# Interface substitutions in a nanobody against a DUF2624 domain-containing protein

The target was a DUF2624 domain-containing protein from Bacillaceae: MSTFIKELIAKKISQLSPEELLTYSKQYGFSITNAQAKTITTYLKTHHIDPFSADNRAKMLQELARITDLNTAKKAQKLFNEIVKSHGLESLFY

The starting nanobody, numbered sequentially along its chain, was: EVQLVESGGRLVRTGGSLRLSCAASGFIGLIIYMGWFRQAPGKEREVVAAINGEDGSTWHADFVKGRFTISRDNAKNTVYLQMNSLKPEDTAVYYCAATFFPPPRFREEDFAYWGQGTQVTVSS

Predicted starting complex, target first:
Amino acid sequence: MSTFIKELIAKKISQLSPEELLTYSKQYGFSITNAQAKTITTYLKTHHIDPFSADNRAKMLQELARITDLNTAKKAQKLFNEIVKSHGLESLFY
Amino acid sequence: EVQLVESGGRLVRTGGSLRLSCAASGFIGLIIYMGWFRQAPGKEREVVAAINGEDGSTWHADFVKGRFTISRDNAKNTVYLQMNSLKPEDTAVYYCAATFFPPPRFREEDFAYWGQGTQVTVSS
């Protein structure tokens, strides 16, 4: 059951458009460029990122830092943890 | 990439002490937890201790409480495991591990980066 939900979420992440990423990033207080958004979404599309894998999250976050900067990656790191906690999603990571 | 290098594993007698070190290098700016795991022959890796790099808080497994202490240096690039009152059942390969996200259950799969391990052998 939870594996099916996790796979559905991972699929939606791989289908994220640059326009959607820009919209969400502005909502959460990030300042990324159109070029950065395109590079990030291309990475997500080509690498089959599973956000519930610690290894995949670490590689994605490291790539985010390379595409943008360390401070942006730290901000995304904190936001991810807060969203998981605030929406009660911890069980998806057990 | 993050690289972790353990050192300090050796043969010691029951009741002895040993200090393990783990040096982190590479892309270390996002590490928020580091820990020590061990794996005895024929067993799964099990968490021994962990330290939160953000606030310095520590966690120790019940089977090592009072005997083992995890710590880190001021530069936050090296963690240590001080092992006192060693027993033959502490014999294992000890692994350093690191992760960019809080490990919810301190399981092997919660850590993204691993060292090659250092052998600790405790003789009778």

All structures were modelled rather than measured, so every effect on binding is a prediction.

## The CDR3 loop

Changing nanobody Phe100 to Asn left computed binding about level, and the starting design remained the parent. The phenyl ring had rested against target Ala58 and Leu61. Asn gave up Ala58 but kept Leu61 and the backbone hydrogen bond to target Gln77, which may have sufficed in this background.

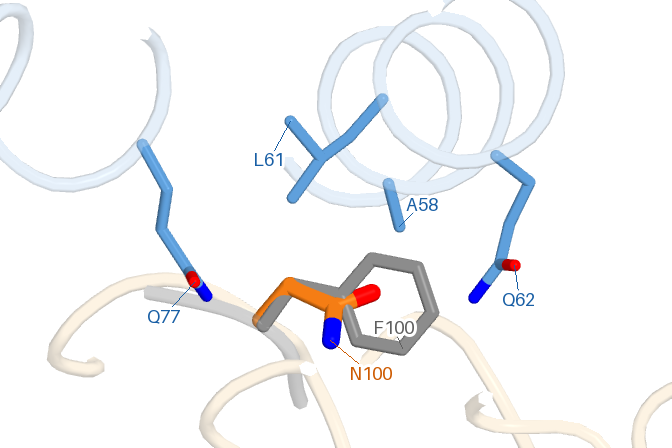
Nanobody Phe100 (gray) to Asn (orange), with target Ala58, Leu61, Gln62 and Gln77 in blue. Here and below, any dashes link polar atoms that lie close in one sampled model; only those that persist from model to model count as bonds in the text.

Computed binding went up when Glu109 was changed to Arg, and this mutant became the parent. Glu had only grazed target Ala54, whereas Arg formed a hydrogen bond to the backbone of target Tyr94. Tyr94 ends the modelled chain, so a long, positively charged donor plausibly suited its surroundings better than an acid.

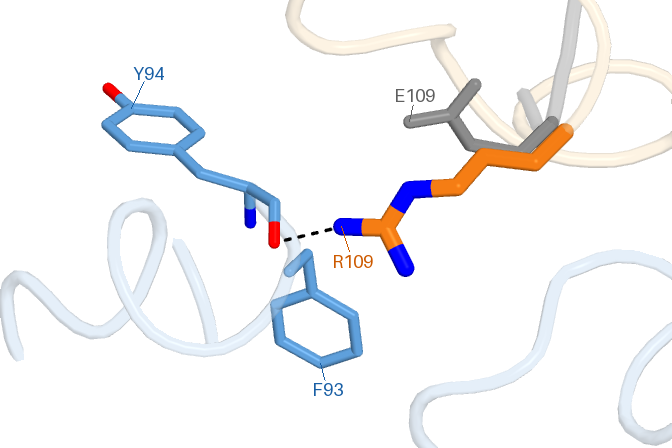
Glu109 to Arg, with target Phe93 and Tyr94.

The double mutant Phe100 to Asn and Phe101 to Glu had a strongly negative predicted effect and was discarded. In the parent, the two rings together covered target Arg57, Ala58, Leu61, Gln77 and Phe80. The mutant could not be placed reliably on the target. Loss of nonpolar packing was a likely cause, although this comparison could not apportion it between the substitutions.

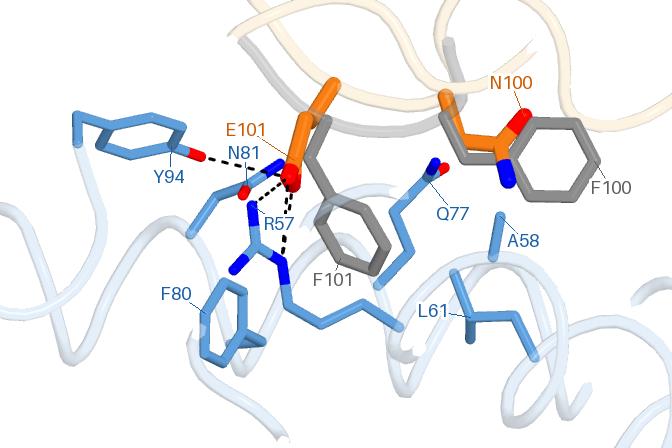
Phe100 to Asn and Phe101 to Glu, with target Arg57, Ala58, Leu61, Gln77, Phe80, Asn81 and Tyr94.

Pro102 to Asp made little difference to computed binding and was not retained. A contact with target Asn81 gave way to a salt bridge with target Lys85. Charged groups must shed some water to pair, which may explain why the exchange brought no clear gain.

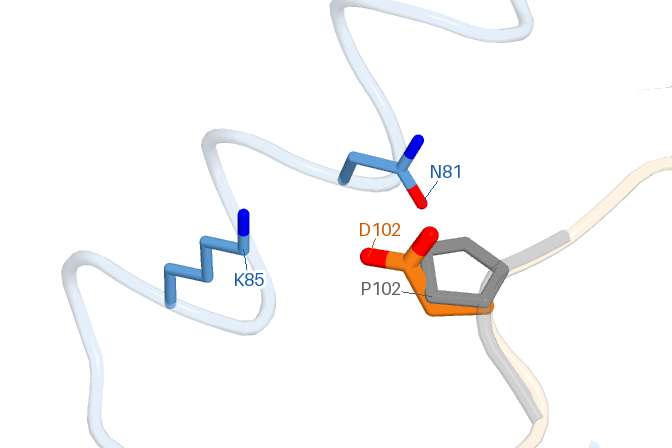
Pro102 to Asp, with target Asn81 and Lys85.

With Phe100 changed to Asp, computed binding went down sharply, and the parent was kept. Asp lost target Ala58, preserved the Leu61 contact and the backbone bond to Gln77, and formed a salt bridge with Arg57. Nanobody Ile32 gained target Gln77, while nanobody Phe101 left target Leu61 and picked up Asn81 and Phe93. The new contacts apparently could not repay the cost of placing a charge beside Leu61 and disturbing the neighbouring ring.

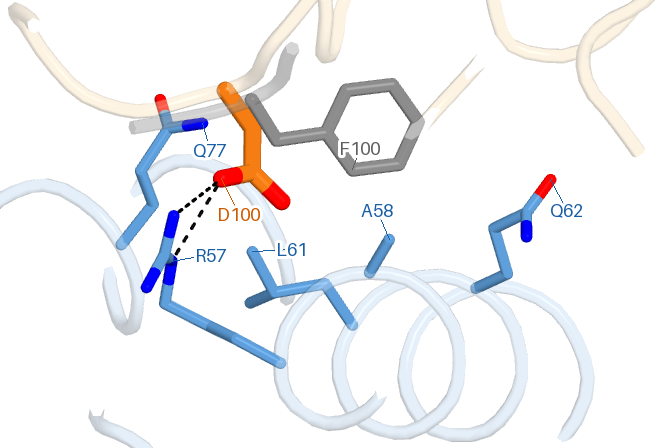
Phe100 to Asp, with target Arg57, Ala58, Leu61, Gln62 and Gln77.

The predicted effect of Tyr113 to Glu was neutral, leaving the parent unchanged. Glu kept a hydrogen bond to target Gln62 but lost the contact with Ala58. Target Gln62 also gained a backbone hydrogen bond with nanobody Val2 and packing from Phe100. Nanobody Ile32 met target Gln77, and Arg105 left target Tyr94. These gains and losses seemed to balance.

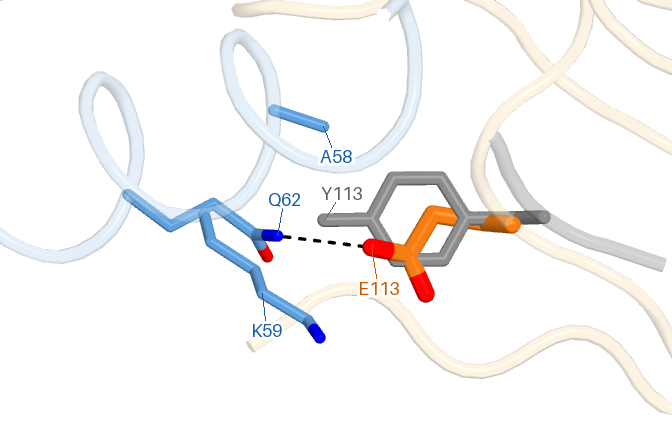
Tyr113 to Glu, with target Ala58, Lys59 and Gln62.

Computed binding held steady for Pro104 to Ala, which was not carried forward. Ala lay against target Phe93 and Tyr94 just as Pro had, suggesting that a small nonpolar side chain could serve here without the proline ring.

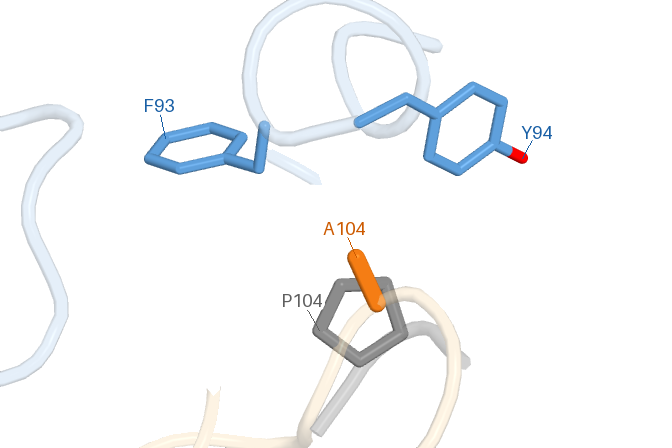
Pro104 to Ala, with target Phe93 and Tyr94.

Phe100 to Trp sent computed binding far down and was rejected. Phe had fitted against target Ala58 and Leu61 while its backbone bonded to Gln77, but the mutant gave no dependable arrangement to compare with this. The indole may have been too bulky for the site, and aromatic character alone was evidently insufficient.

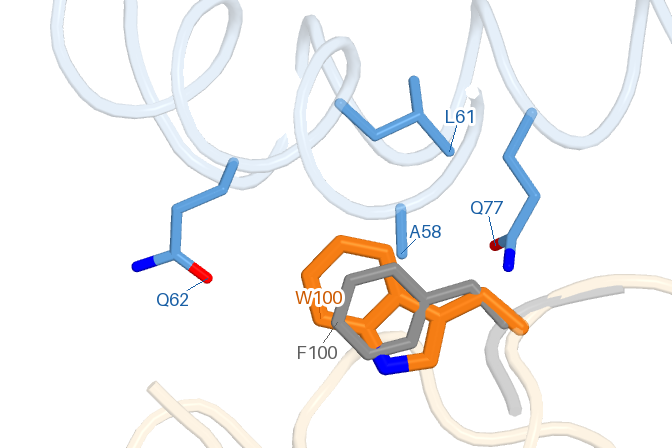
Phe100 to Trp, with target Ala58, Leu61, Gln62 and Gln77.

## CDR1 together with CDR3

Combining Leu30 to Val with Arg105 to Tyr had a large negative predicted effect, so neither was kept. Leu30, in CDR1, had nestled among target Leu61, Leu70, Ala73 and Lys74, with a backbone hydrogen bond to Gln77. Arg105 had lain against target Tyr94. The mutant's binding mode was uncertain. The shorter Val may have failed to fill the leucine's site, but the substitution at 105 could also have contributed.

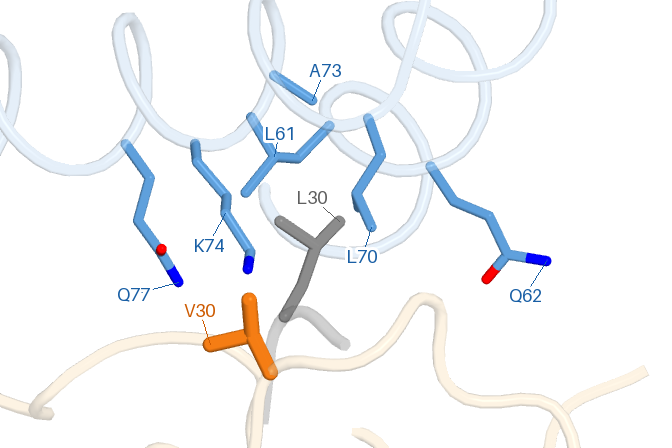
Leu30 to Val, with the mutant superimposed on the parent's pose, beside target Leu61, Gln62, Leu70, Ala73, Lys74 and Gln77.

For Ile32 to Thr together with Tyr113 to Ser, the predicted effect was positive, and both entered the parent alongside Arg109. Ile32 had brushed target Gln77 and Asn81, and Thr brushed only Gln77. Ser113 lost the tyrosine's packing on target Ala58 and its hydrogen bond to Gln62, which it now scarcely reached.

Elsewhere, nanobody Val2 gained a backbone hydrogen bond to target Gln62, Leu30 met the same residue, and Phe27 reached target Arg66. Nanobody Pro104 left target Phe93, and Arg105 and Arg107 left target Tyr94. The smaller side chains may have let the nanobody settle toward its CDR1 side, though neither substitution could be credited alone.

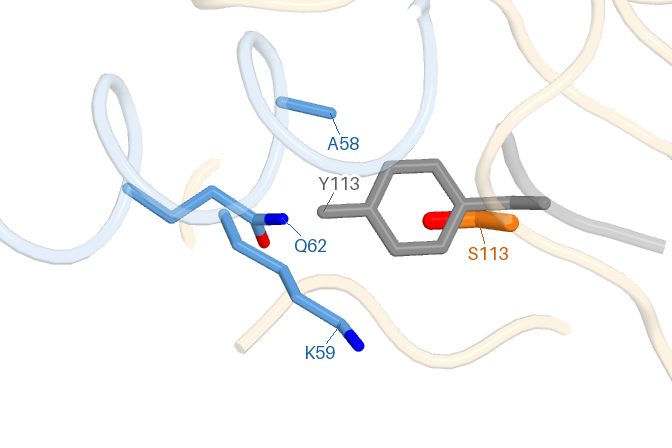
Tyr113 to Ser, with target Ala58, Lys59 and Gln62.

Computed binding dropped steeply in the mutant pairing Leu30 to Tyr with Phe100 to Thr, and the parent stood. Both original residues had packed against target Leu61 and Gln62 and bonded through their backbones to Gln77. No trustworthy complex emerged, so crowding at position 30 and lost packing at position 100 remained only possible explanations.

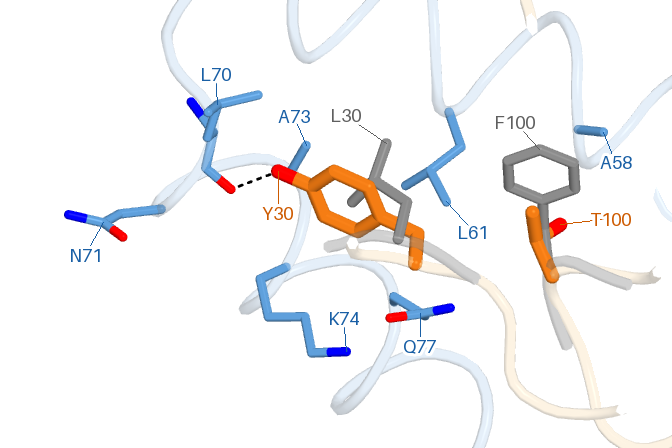
Leu30 to Tyr and Phe100 to Thr, with target Ala58, Leu61, Leu70, Asn71, Ala73, Lys74 and Gln77.

## CDR3 at the target's C-terminus and helical face

Pro104 to Val with Arg109 to Phe lowered computed binding and was not adopted. Val kept the proline's contact with target Tyr94. Arg109 lay only marginally against target Ala54 and Tyr94 in this parent, and Phe retained just the light touch on Ala54. These small differences did not clearly explain the decline.

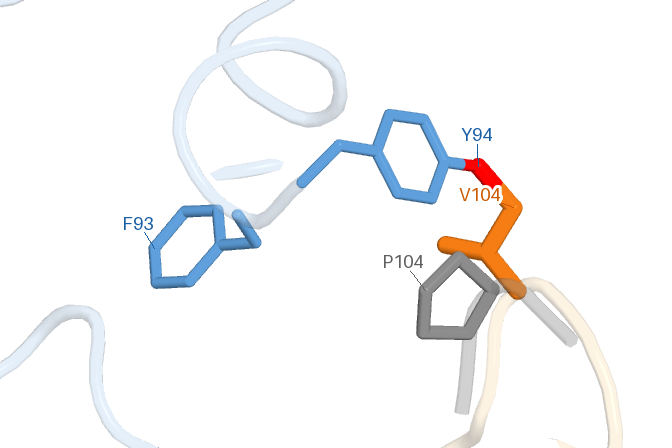
Pro104 to Val, with target Phe93 and Tyr94.

Changing Phe101 to Trp had a negative predicted effect, so Phe stayed. Trp contacted the same target residues, Arg57, Leu61, Gln77 and Phe80, and added a hydrogen bond to the Gln77 backbone. Nanobody Phe27, however, lost target Arg66. Accommodating the larger ring may have cost more than the new bond returned.

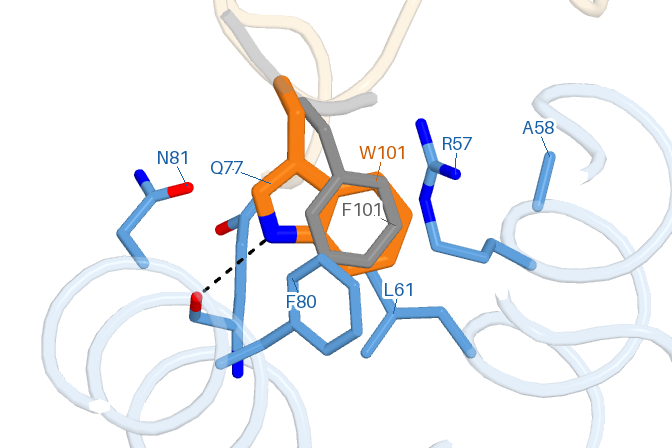
Phe101 to Trp, with target Arg57, Ala58, Leu61, Gln77, Phe80 and Asn81.

Phe101 to Glu, this time alone, brought computed binding far below that of the parent and was discarded. Glu still touched target Arg57 and Phe80, formed a salt bridge with Arg57, and both packed against and hydrogen-bonded to Tyr94, which nanobody Pro103 also reached. Its packing on target Leu61 and Gln77 was gone. As at position 100, pairing an acid with Arg57 appeared to be a poor exchange for a fitted phenyl ring.

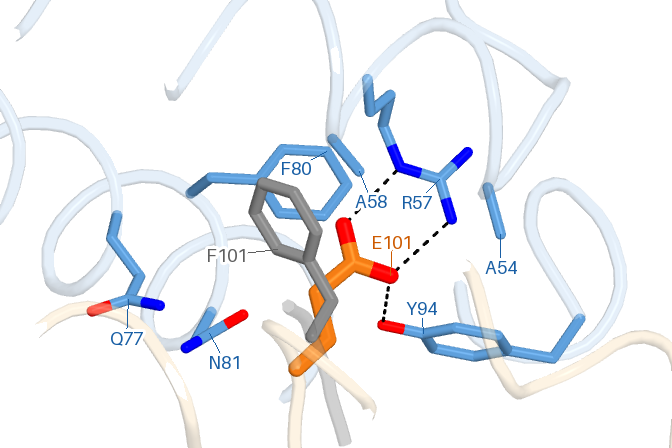
Phe101 to Glu, with target Ala54, Arg57, Ala58, Gln77, Phe80, Asn81 and Tyr94.

When Phe100 to Asn was repeated on the current parent, the predicted effect was strongly negative, and Phe was retained. Asn kept target Ala58, Leu61 and the backbone bond to Gln77, but lost Gln62. Nanobody Leu30 also lost target Gln62, and the backbone bond to that residue passed from nanobody Val2 to Glu1. Nanobody Phe27 exchanged target Arg66 for Leu70.

This substitution had been neutral in the starting design. Here it undid the contacts that had arrived with Thr32 and Ser113, suggesting that the adjusted interface depended more heavily on Phe100.

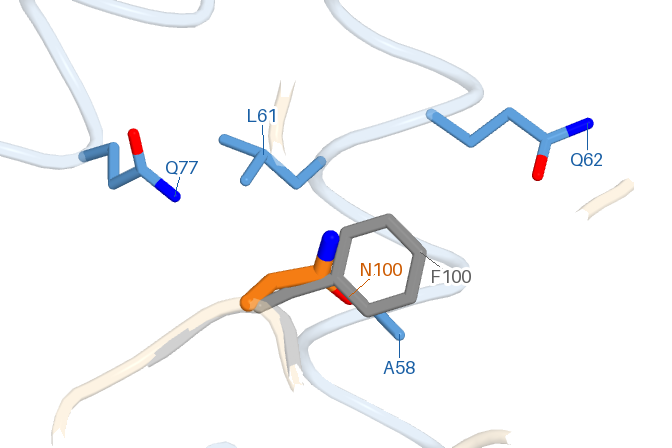
Phe100 to Asn, with target Ala58, Leu61, Gln62 and Gln77.

## The rim at target Ala54 and the CDR1 contact

Ala112 to Asp drove computed binding down markedly and was not kept. Ala had only skimmed target Ala54, Asp55 and Ala58, whereas Asp pressed against both alanines. Nanobody Arg107 gained target Tyr94, Leu30 lost target Gln62, and Glu1 again replaced Val2 as that glutamine's bonding partner. A carboxylate against nonpolar side chains and near target Asp55 was probably unfavorable.

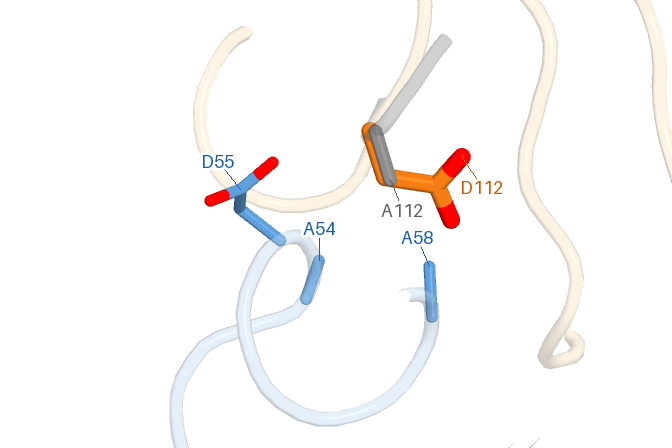
Ala112 to Asp, with target Ala54, Asp55 and Ala58.

Substituting Leu30 to Gln had a severely negative predicted effect, and the parent was again retained. Leu had contacted target Leu61, Gln62, Leu70, Ala73 and Lys74, while the mutant's position on the target could not be established. Because Gln is of roughly similar size but polar, this single substitution suggested that the site needed a hydrophobic side chain.

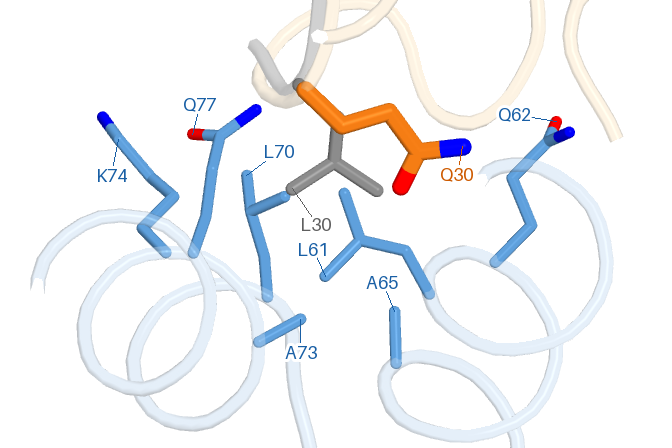
Leu30 to Gln, with the mutant superimposed on the parent's pose, beside target Leu61, Gln62, Ala65, Leu70, Ala73, Lys74 and Gln77.

Asp110 to Ala raised computed binding and was carried forward. Asp had made only glancing contact with target Ala54, and Ala added a similarly faint one with Tyr94. The larger changes lay elsewhere: nanobody Pro103 and Arg109 packed against target Tyr94 and Pro104 reached target Glu90, although Leu30 lost target Lys74. Removing the acid may have freed CDR3 to lie more closely against the target's C-terminal end.

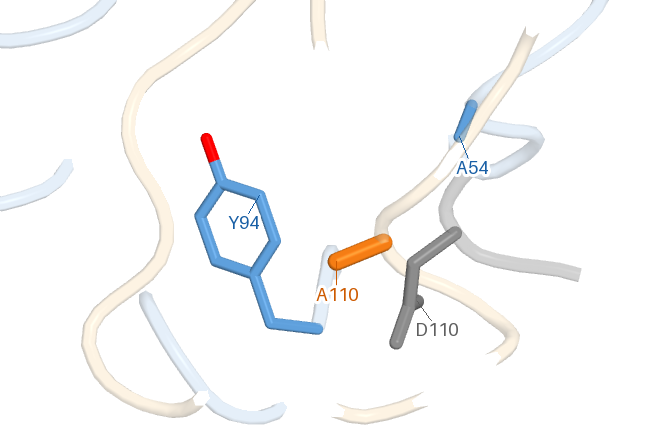
Asp110 to Ala, with target Ala54 and Tyr94.

## The interface as a whole

The best design combined Ile32 to Thr, Glu109 to Arg, Asp110 to Ala and Tyr113 to Ser, and its computed binding was far above that of the starting nanobody. Its sequence was: EVQLVESGGRLVRTGGSLRLSCAASGFIGLITYMGWFRQAPGKEREVVAAINGEDGSTWHADFVKGRFTISRDNAKNTVYLQMNSLKPEDTAVYYCAATFFPPPRFRERAFASWGQGTQVTVSS

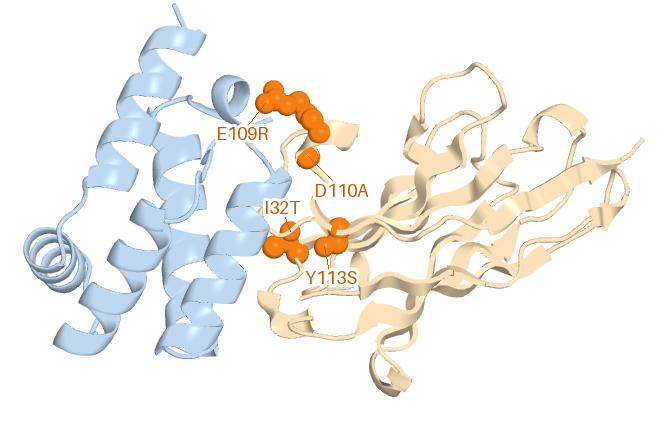
The final complex, with the target in pale blue, the nanobody in pale orange and the side chains that differ from the start as orange spheres.

The predictions favored a hydrophobic core of nanobody Leu30, Phe100 and Phe101 against the target's helices. In the final model, Leu30 covered target Leu61, Gln62, Leu70 and Ala73, Phe100 lay on target Ala58 and Gln62, and both made backbone hydrogen bonds to target Gln77. Phe101 sat among target Arg57, Leu61, Gln77 and Phe80. Nanobody Val2 and Phe27 flanked this core at target Gln62 but were never varied.

Around the core, the predictions favored Arg109 reaching target Tyr94, small uncharged residues at 110 and 112, and Thr32 and Ser113 as a pair. The prolines at 102 to 104 lined target Asn81, Glu90 and Tyr94, with Asp tolerated at 102 and Ala at 104 in an earlier parent.

The predictions disfavored polar Gln at 30, the larger Trp at 100 or 101, and acids at 100, 101 or 112, even where a salt bridge formed. Asn at 100 was tolerated in the starting design but not later. Overall, they favored preserving the leucine and both phenyl rings while adjusting size and charge at the edges of the interface.